The target was a STAS domain-containing protein from Chelatococcus: MTGLSLTETTPDATILDVDLSGVEMTRLSALYLAINTAKDVLAVHCATSSGAVEDLLGFEVERLSFMLAAVQEEATHRLPNDLTERRARADIIARWGLECGQWRWVADGVKAANAA

The starting binder was this nanobody, numbered sequentially along the chain: QVQLVESGGGSVQAGGSLRLSCAASGNRFRFYFMGWFRQGPGKEREGVASISGVTGYTYYTDSVKGRFTISQDNAKNTIYLQMNSLKPEDTAMYFCAGSSEPSPFGLEEDDYDYWGRGTQVTVSS

Predicted starting complex, target first:
């Protein structure tokens, strides 16, 4: 018995095909930073490219942006258990807002850092 | 160009059920969220339900929790709204929406940049 595998009995409805629900909050924060760094590097190269190369790099940048969204959504979905988790969660939320240019979301990250 | 096409609207008696569908086509981008909004007579358009294309998490406005269920196709380009225990207050034009921009919660109208033309749902007493 393979346990609670998401194989033939549970269709995969997500882009990542990865279950983040068991990942510790501080590891989600580290994952966010790693993916965002990779995305930024590719974005710089995309901006200096043209034609098919620009298109291919743009697709990869978009894919990494979806991965960041998944990490952010998972962090937001949970309630933090202690100050360390609250800080890690708030950092992800605020960074996501800054990345997306959404001032309301940055404010949400600050509020999340101060939530009871 | 992305197009959102709603179907499944109609008239039903109070207590009845309807299932709305929305298919997205022609888009190389995947939506971060897709959702349903509604606008009743003389009212502002309000969020009803949304689902993340990234995680599959769902979100509902309070007035429909327990009665409506949003879901998505395995292909992730079609969403559904199962509406049970319908009330006359649910009478509205229902719009499908998609967000190509990231959003932490998908019930804010301003976070959606693609919209369908709407499908009418009428619930008679």
């Amino acid at each position: 018995m393979t346990g609670l595998s998401l194989t033939e009995t549970t269709p995969d409805a997500t882009i990542l095909d990865v279950d983040l629900s068991g990942v510790e909050m501080t590891r989600l924060s580290a994952l966010y930073l790693a993916i965002n760094t990779a995305k930024d590097v590719l974005a710089v190269h995309c901006a200096t490219s043209s034609g098919a190369v620009e298109d291919l790099l743009g697709f990869e940048v978009e894919r990494l942006s979806f991965m960041l969204a998944a990490v952010q959504e998972e962090a937001t979905h949970r309630l933090p258990n202690d100050l360390t988790e609250r800080r890690a969660r708030a950092d992800i939320i605020a960074r996501w807002g800054l990345e997306c240019g959404q001032w309301r979301w940055v404010a949400d990250g600050v509020k999340a850092a101060n939530a009871a | 160009q992305v197009q959102l096409v709603e179907s499944g609207g109609g008239s039903v008696q109070a207590g009845g059920s309807l299932r709305l569908s929305c298919a997205a086509s022609g888009n190389r981008f995947r939506f971060y969220f897709m959702g349903w909004f509604r606008q009743g007579p003389g009212k502002e358009r309000e969020g009803v339900a949304s689902i993340s294309g990234v995680t599959g998490y769902t979100y509902y406005t309070d007035s429909v929790k327990g009665r409506f269920t949003i879901s998505q196709d395995n292909a992730k380009n079609t969403i559904y709204l199962q509406m049970n225990s319908l009330k006359p207050e649910d009478t509205a034009m229902y719009f499908c929406a998609g967000s190509s921009e990231p959003s932490p919660f998908g019930l804010e109208e301003d976070d959606y940049d693609y919209w369908g033309r709407g499908t009418q749902v009428t619930v008679s007493s």

All structures and binding outcomes here were computed predictions, and none was tested by experiment.

The first variant was F29H+Y32F+Y57E. In CDR1, F29 had no steady contact and Y32 lay against the target's F66, A69 and W96, while Y57 in CDR2 hydrogen-bonded to target E74 and rested on E74 and H77. The substitutions reduced predicted affinity, and the parent sequence was kept. No reliable binding mode emerged. A glutamate beside target E74 might have been repelled, but its effect could not be separated from the others.

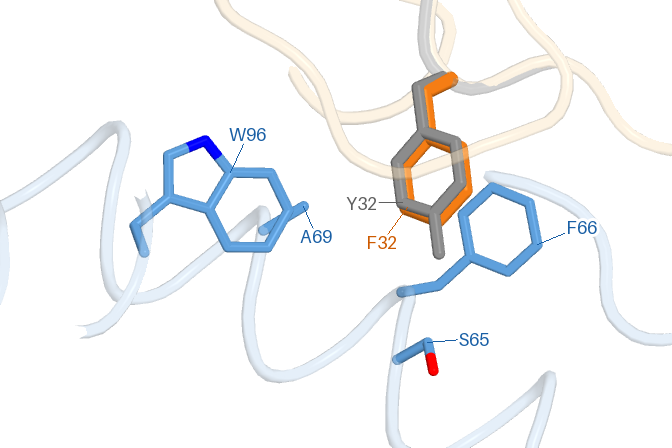
Y32F beside target S65, F66, A69 and W96, with the old side chain gray, the new one orange and target residues blue. Dashes in these pictures mark polar contacts in a single prediction; the text follows the consensus of the predictions, so the two can differ.

Y32I changed only the tyrosine that met target F66, A69 and W96. With it, the modelled binder appeared to bind about as tightly, and the mutation was not adopted. Isoleucine retained only F66, but the nanobody shifted, and its Q72 and N74 formed hydrogen bonds with target D12 and A13. These may have offset the loss of the ring.

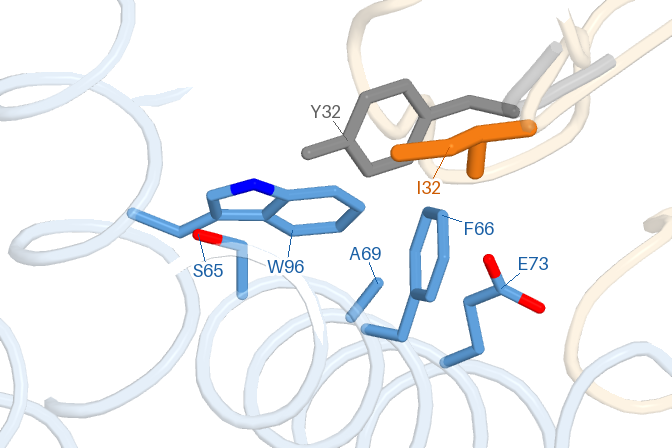
Y32I with target F66, A69, E73 and W96.

G53P+Y57N replaced a CDR2 glycine that grazed target T14 and I15, along with the tyrosine on target E74 and H77. This variant was predicted to be a worse binder than the parent sequence and was dropped. It could not be placed on the target with confidence. Proline may have strained the loop, or asparagine may have been too short to stand in for tyrosine.

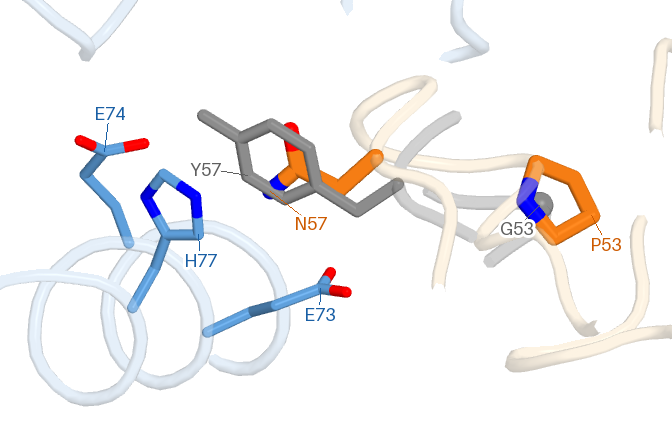
G53P+Y57N near target E73, E74 and H77.

In G56T+Y57L+F105T, the original residues had brushed target T14, held E74 and H77, and leaned on T76, respectively. Predicted engagement of the target waned, so the parent sequence stood. There was no dependable complex to inspect. Leucine cannot make the tyrosine's hydrogen bond and threonine offers less surface than phenylalanine, so either loss could have contributed.

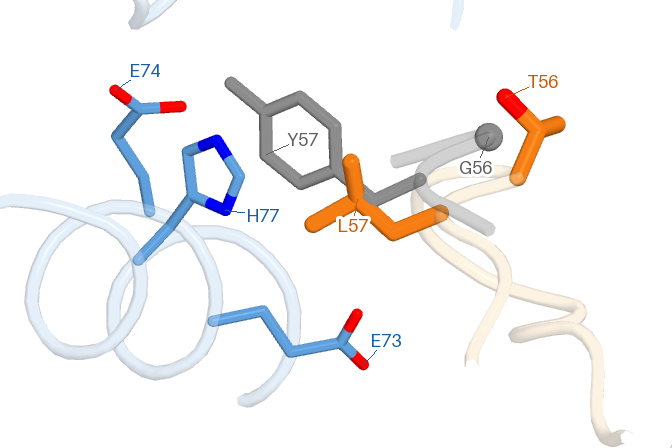
G56T+Y57L near target E73, E74 and H77.

S103Q lengthened a CDR3 serine that only just reached target Q72 and W105. The substitution was roughly neutral for predicted affinity and was not retained. Glutamine settled against target W105, and a shift brought binder P102 onto target A69 and binder E108 onto target R104. The contacts did not explain why this extra packing brought no clear benefit.

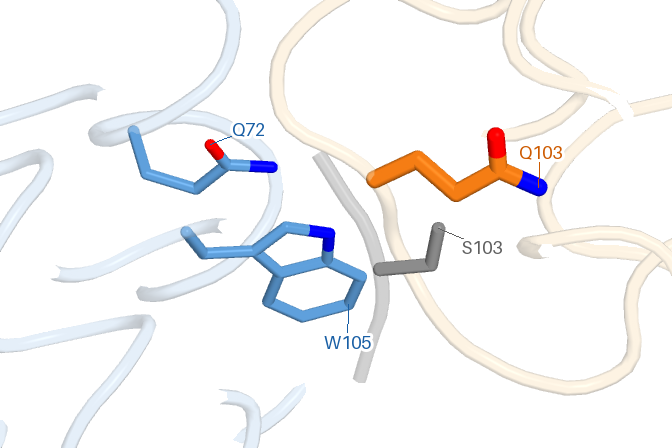
S103Q with target Q72 and W105.

Y32W+F105L enlarged the ring facing target F66, A69 and W96 and removed the one on target T76. With these mutations, the binder appeared to bind less tightly in the prediction, and both were discarded. Its position on the target was uncertain. Tryptophan may have been too bulky, although the loss of F105 could equally have been responsible.

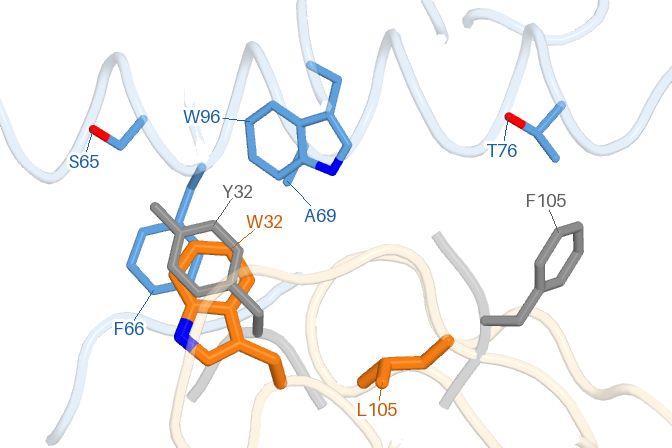
Y32W+F105L among target F66, A69, T76 and W96.

F31L+Y32I+D113N again replaced the tyrosine on target F66, A69 and W96, this time alongside two residues with no lasting target contact. The variant was predicted to be a better binder and became the parent sequence. I32 lay against target I15 and F66, while L31 and N113 still had no steady partners. As the nanobody shifted, its R30 formed a salt bridge with target E62, Y57 reached target E73, and N74 hydrogen-bonded to the backbone of target A13. Binder F33 eased away from target E73, and P102 lost its packing against target W96 and C100. Since Y32I alone had been neutral, the gain probably required one or both companions, perhaps through an effect on loop shape.

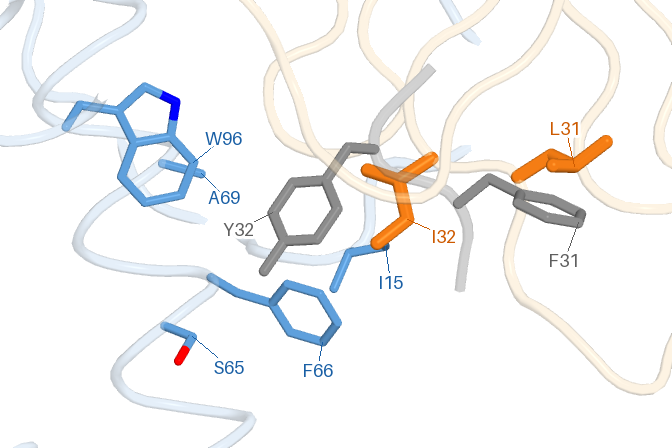
F31L+Y32I with target I15, F66, A69 and W96.

F33G removed a ring that now only skimmed target E73. Computed engagement weakened, and F33 stayed. Glycine made no steady contact, and the binder moved, losing the R30 salt bridge and the packing of I32 on target I15 and Y57 on target E73, despite new CDR3 contacts with target W96 and E73. The phenylalanine probably supported the neighboring loops more than it bound the target.

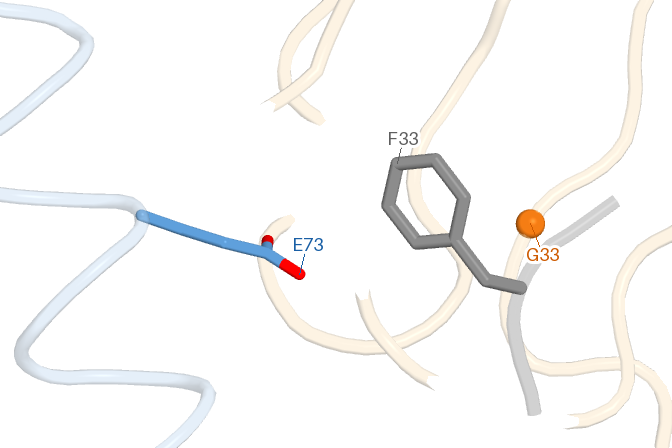
F33G beside target E73.

G56N+Y57G altered the glycine near target T14 and the tyrosine that spanned target E73, E74 and H77. These substitutions sharply reduced predicted affinity and were rejected. Neither new residue held on to the target, and the nanobody adopted a different binding mode. Losing both the ring and its hydrogen bond to E74 was the likeliest cause, though G56N was not tested alone.

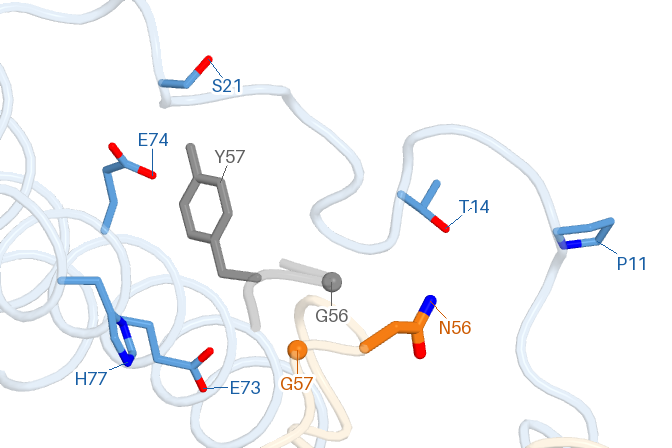
G56N+Y57G with target T14, E73, E74 and H77.

G53A added a methyl group where the binder's backbone hydrogen-bonded to that of target I15. The modelled binder appeared to hold the target about as tightly, and glycine was kept. The backbone bond survived, and binder V54 gained contact with I15. However, the R30 salt bridge disappeared, as did the packing of I32 on target I15 and P104 on target I93. There seemed to be room for a small side chain, but no net advantage.

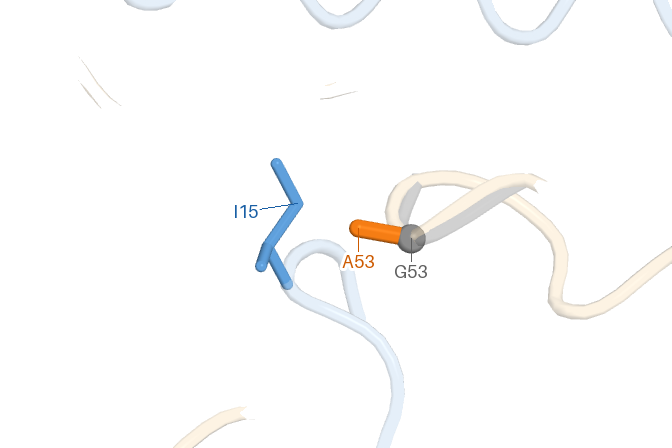
G53A beside target I15.

V54L+S103P changed a CDR2 valine resting on target L16 and A70, and the serine that by now lay against target W105. The variant was a better predicted binder than the parent sequence and replaced it. Leucine kept the valine's contacts and added target A69, while proline stayed on W105. Leucine may have filled the hydrophobic patch more fully, and proline may have stiffened CDR3, but neither was isolated. The salt bridge from R30 to target E62 was lost, suggesting that it was dispensable.

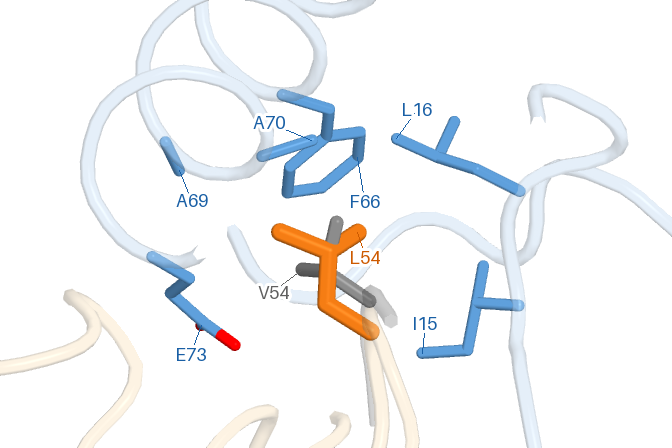
V54L among target L16, F66, A69 and A70.

E101F+P104F replaced a CDR3 glutamate lying on target C100 and W105 and a proline lying on target I93 and W105. Predicted engagement fell steeply, and the parent sequence was unchanged. F101 found no stable contact, whereas F104 touched target T76, I93, W105 and D108. Binder P102 gained packing on target W96 but lost its backbone hydrogen bond to target Q72, and L54 left target A70. The bulky rings, or the loss of proline's constraint, may have disturbed how the loop sat.

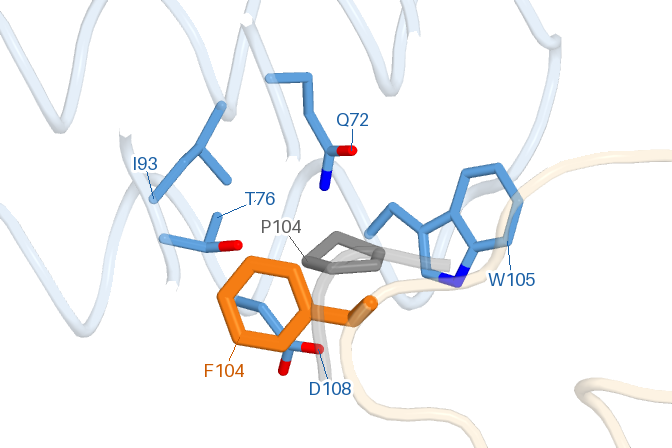
P104F with target Q72, T76, I93, W105 and D108.

E109P involved a CDR3 residue with no persistent target contact. The substitution left predicted affinity essentially unchanged and was not carried forward. Proline likewise found no partner. Elsewhere, the backbone of binder P104 hydrogen-bonded to target T76 and D111 met target W105, while F105 came off target T76 and E108 off target R104. These exchanges apparently cancelled out.

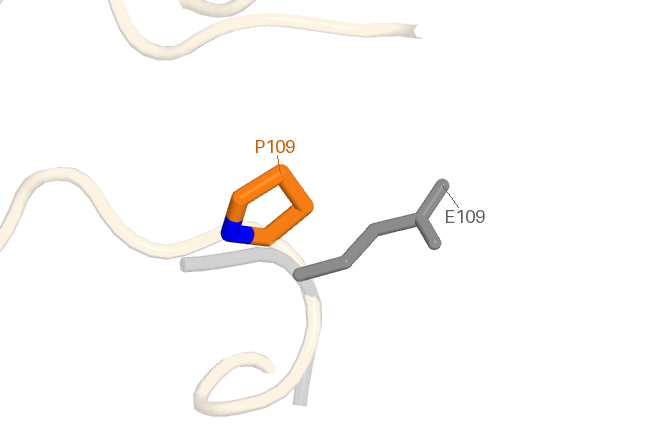
E109P, with no target residue close enough to be drawn.

P102I replaced a proline that sat against target A69 and E73 and made backbone hydrogen bonds to target Q72 and W96. With isoleucine, the binder was predicted to bind more tightly, and this became the parent sequence. I102 kept only the E73 packing and the W96 bond. However, binder Y59 reached target H77, and E101 exchanged its contact with target C100 for a hydrogen bond to target Q102. Freeing the backbone may have let the surrounding residues settle more favorably.

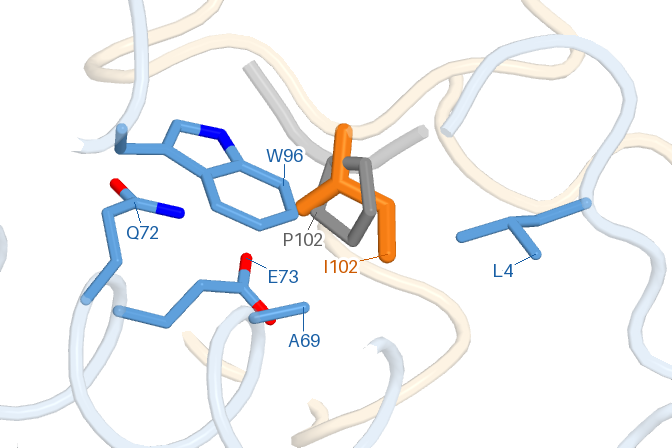
P102I among target L4, A69, Q72, E73 and W96.

D110S removed a CDR3 carboxylate that lay against target R104 in a salt bridge. The variant was predicted to be about as good a binder as the parent sequence, which was retained. Serine hydrogen-bonded to the same arginine, and neighboring binder D111 probably continued to balance its charge.

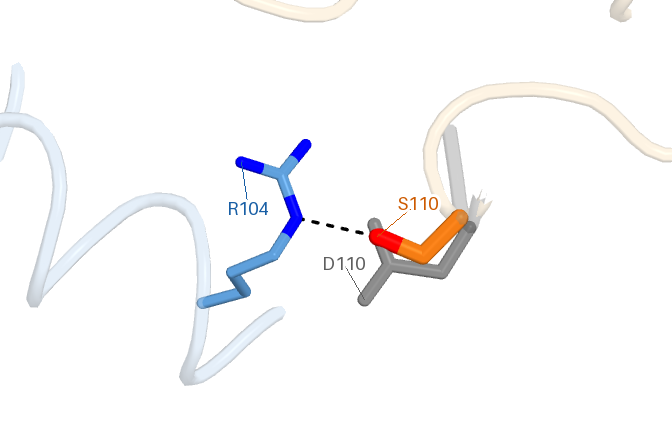
D110S beside target R104.

The best design overall carried F31L+Y32I+V54L+P102I+S103P+D113N. Its interface was modelled with confidence, and it was predicted to bind far better than the starting nanobody: QVQLVESGGGSVQAGGSLRLSCAASGNRFRLIFMGWFRQGPGKEREGVASISGLTGYTYYTDSVKGRFTISQDNAKNTIYLQMNSLKPEDTAMYFCAGSSEIPPFGLEEDDYNYWGRGTQVTVSS

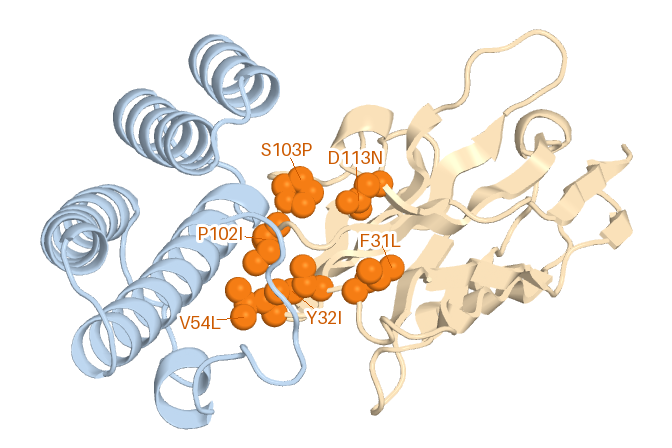
The whole final complex, with the target pale blue, the binder pale orange and side chains that differ from the start as orange spheres.

The predictions favored a binder whose CDR2 gripped the target's helical surface from A69 to H77. Leucine at binder position 54 covered target L16, A69 and A70, the hydroxyls of S52 and T55 bonded to target E73, and Y57 and Y59 laid their rings against target H77, with Y57 also bonding to E74. In CDR1, isoleucine at 32 sufficed to cover target L4 and F66.

In CDR3, they favored isoleucine at 102, and the best design placed compact prolines at 103 and 104 against target W105, with F105 on target T76 and I93. Binder E101 bonded to target Q102, and acidic D110 and D111 met target R104, although serine was tolerated at 110. The predictions argued against stripping the side chain from F33 or putting phenylalanines at both 101 and 104. Every variant that replaced binder Y57 or F105 also fared worse, always alongside other mutations, so keeping both rings was the safer choice.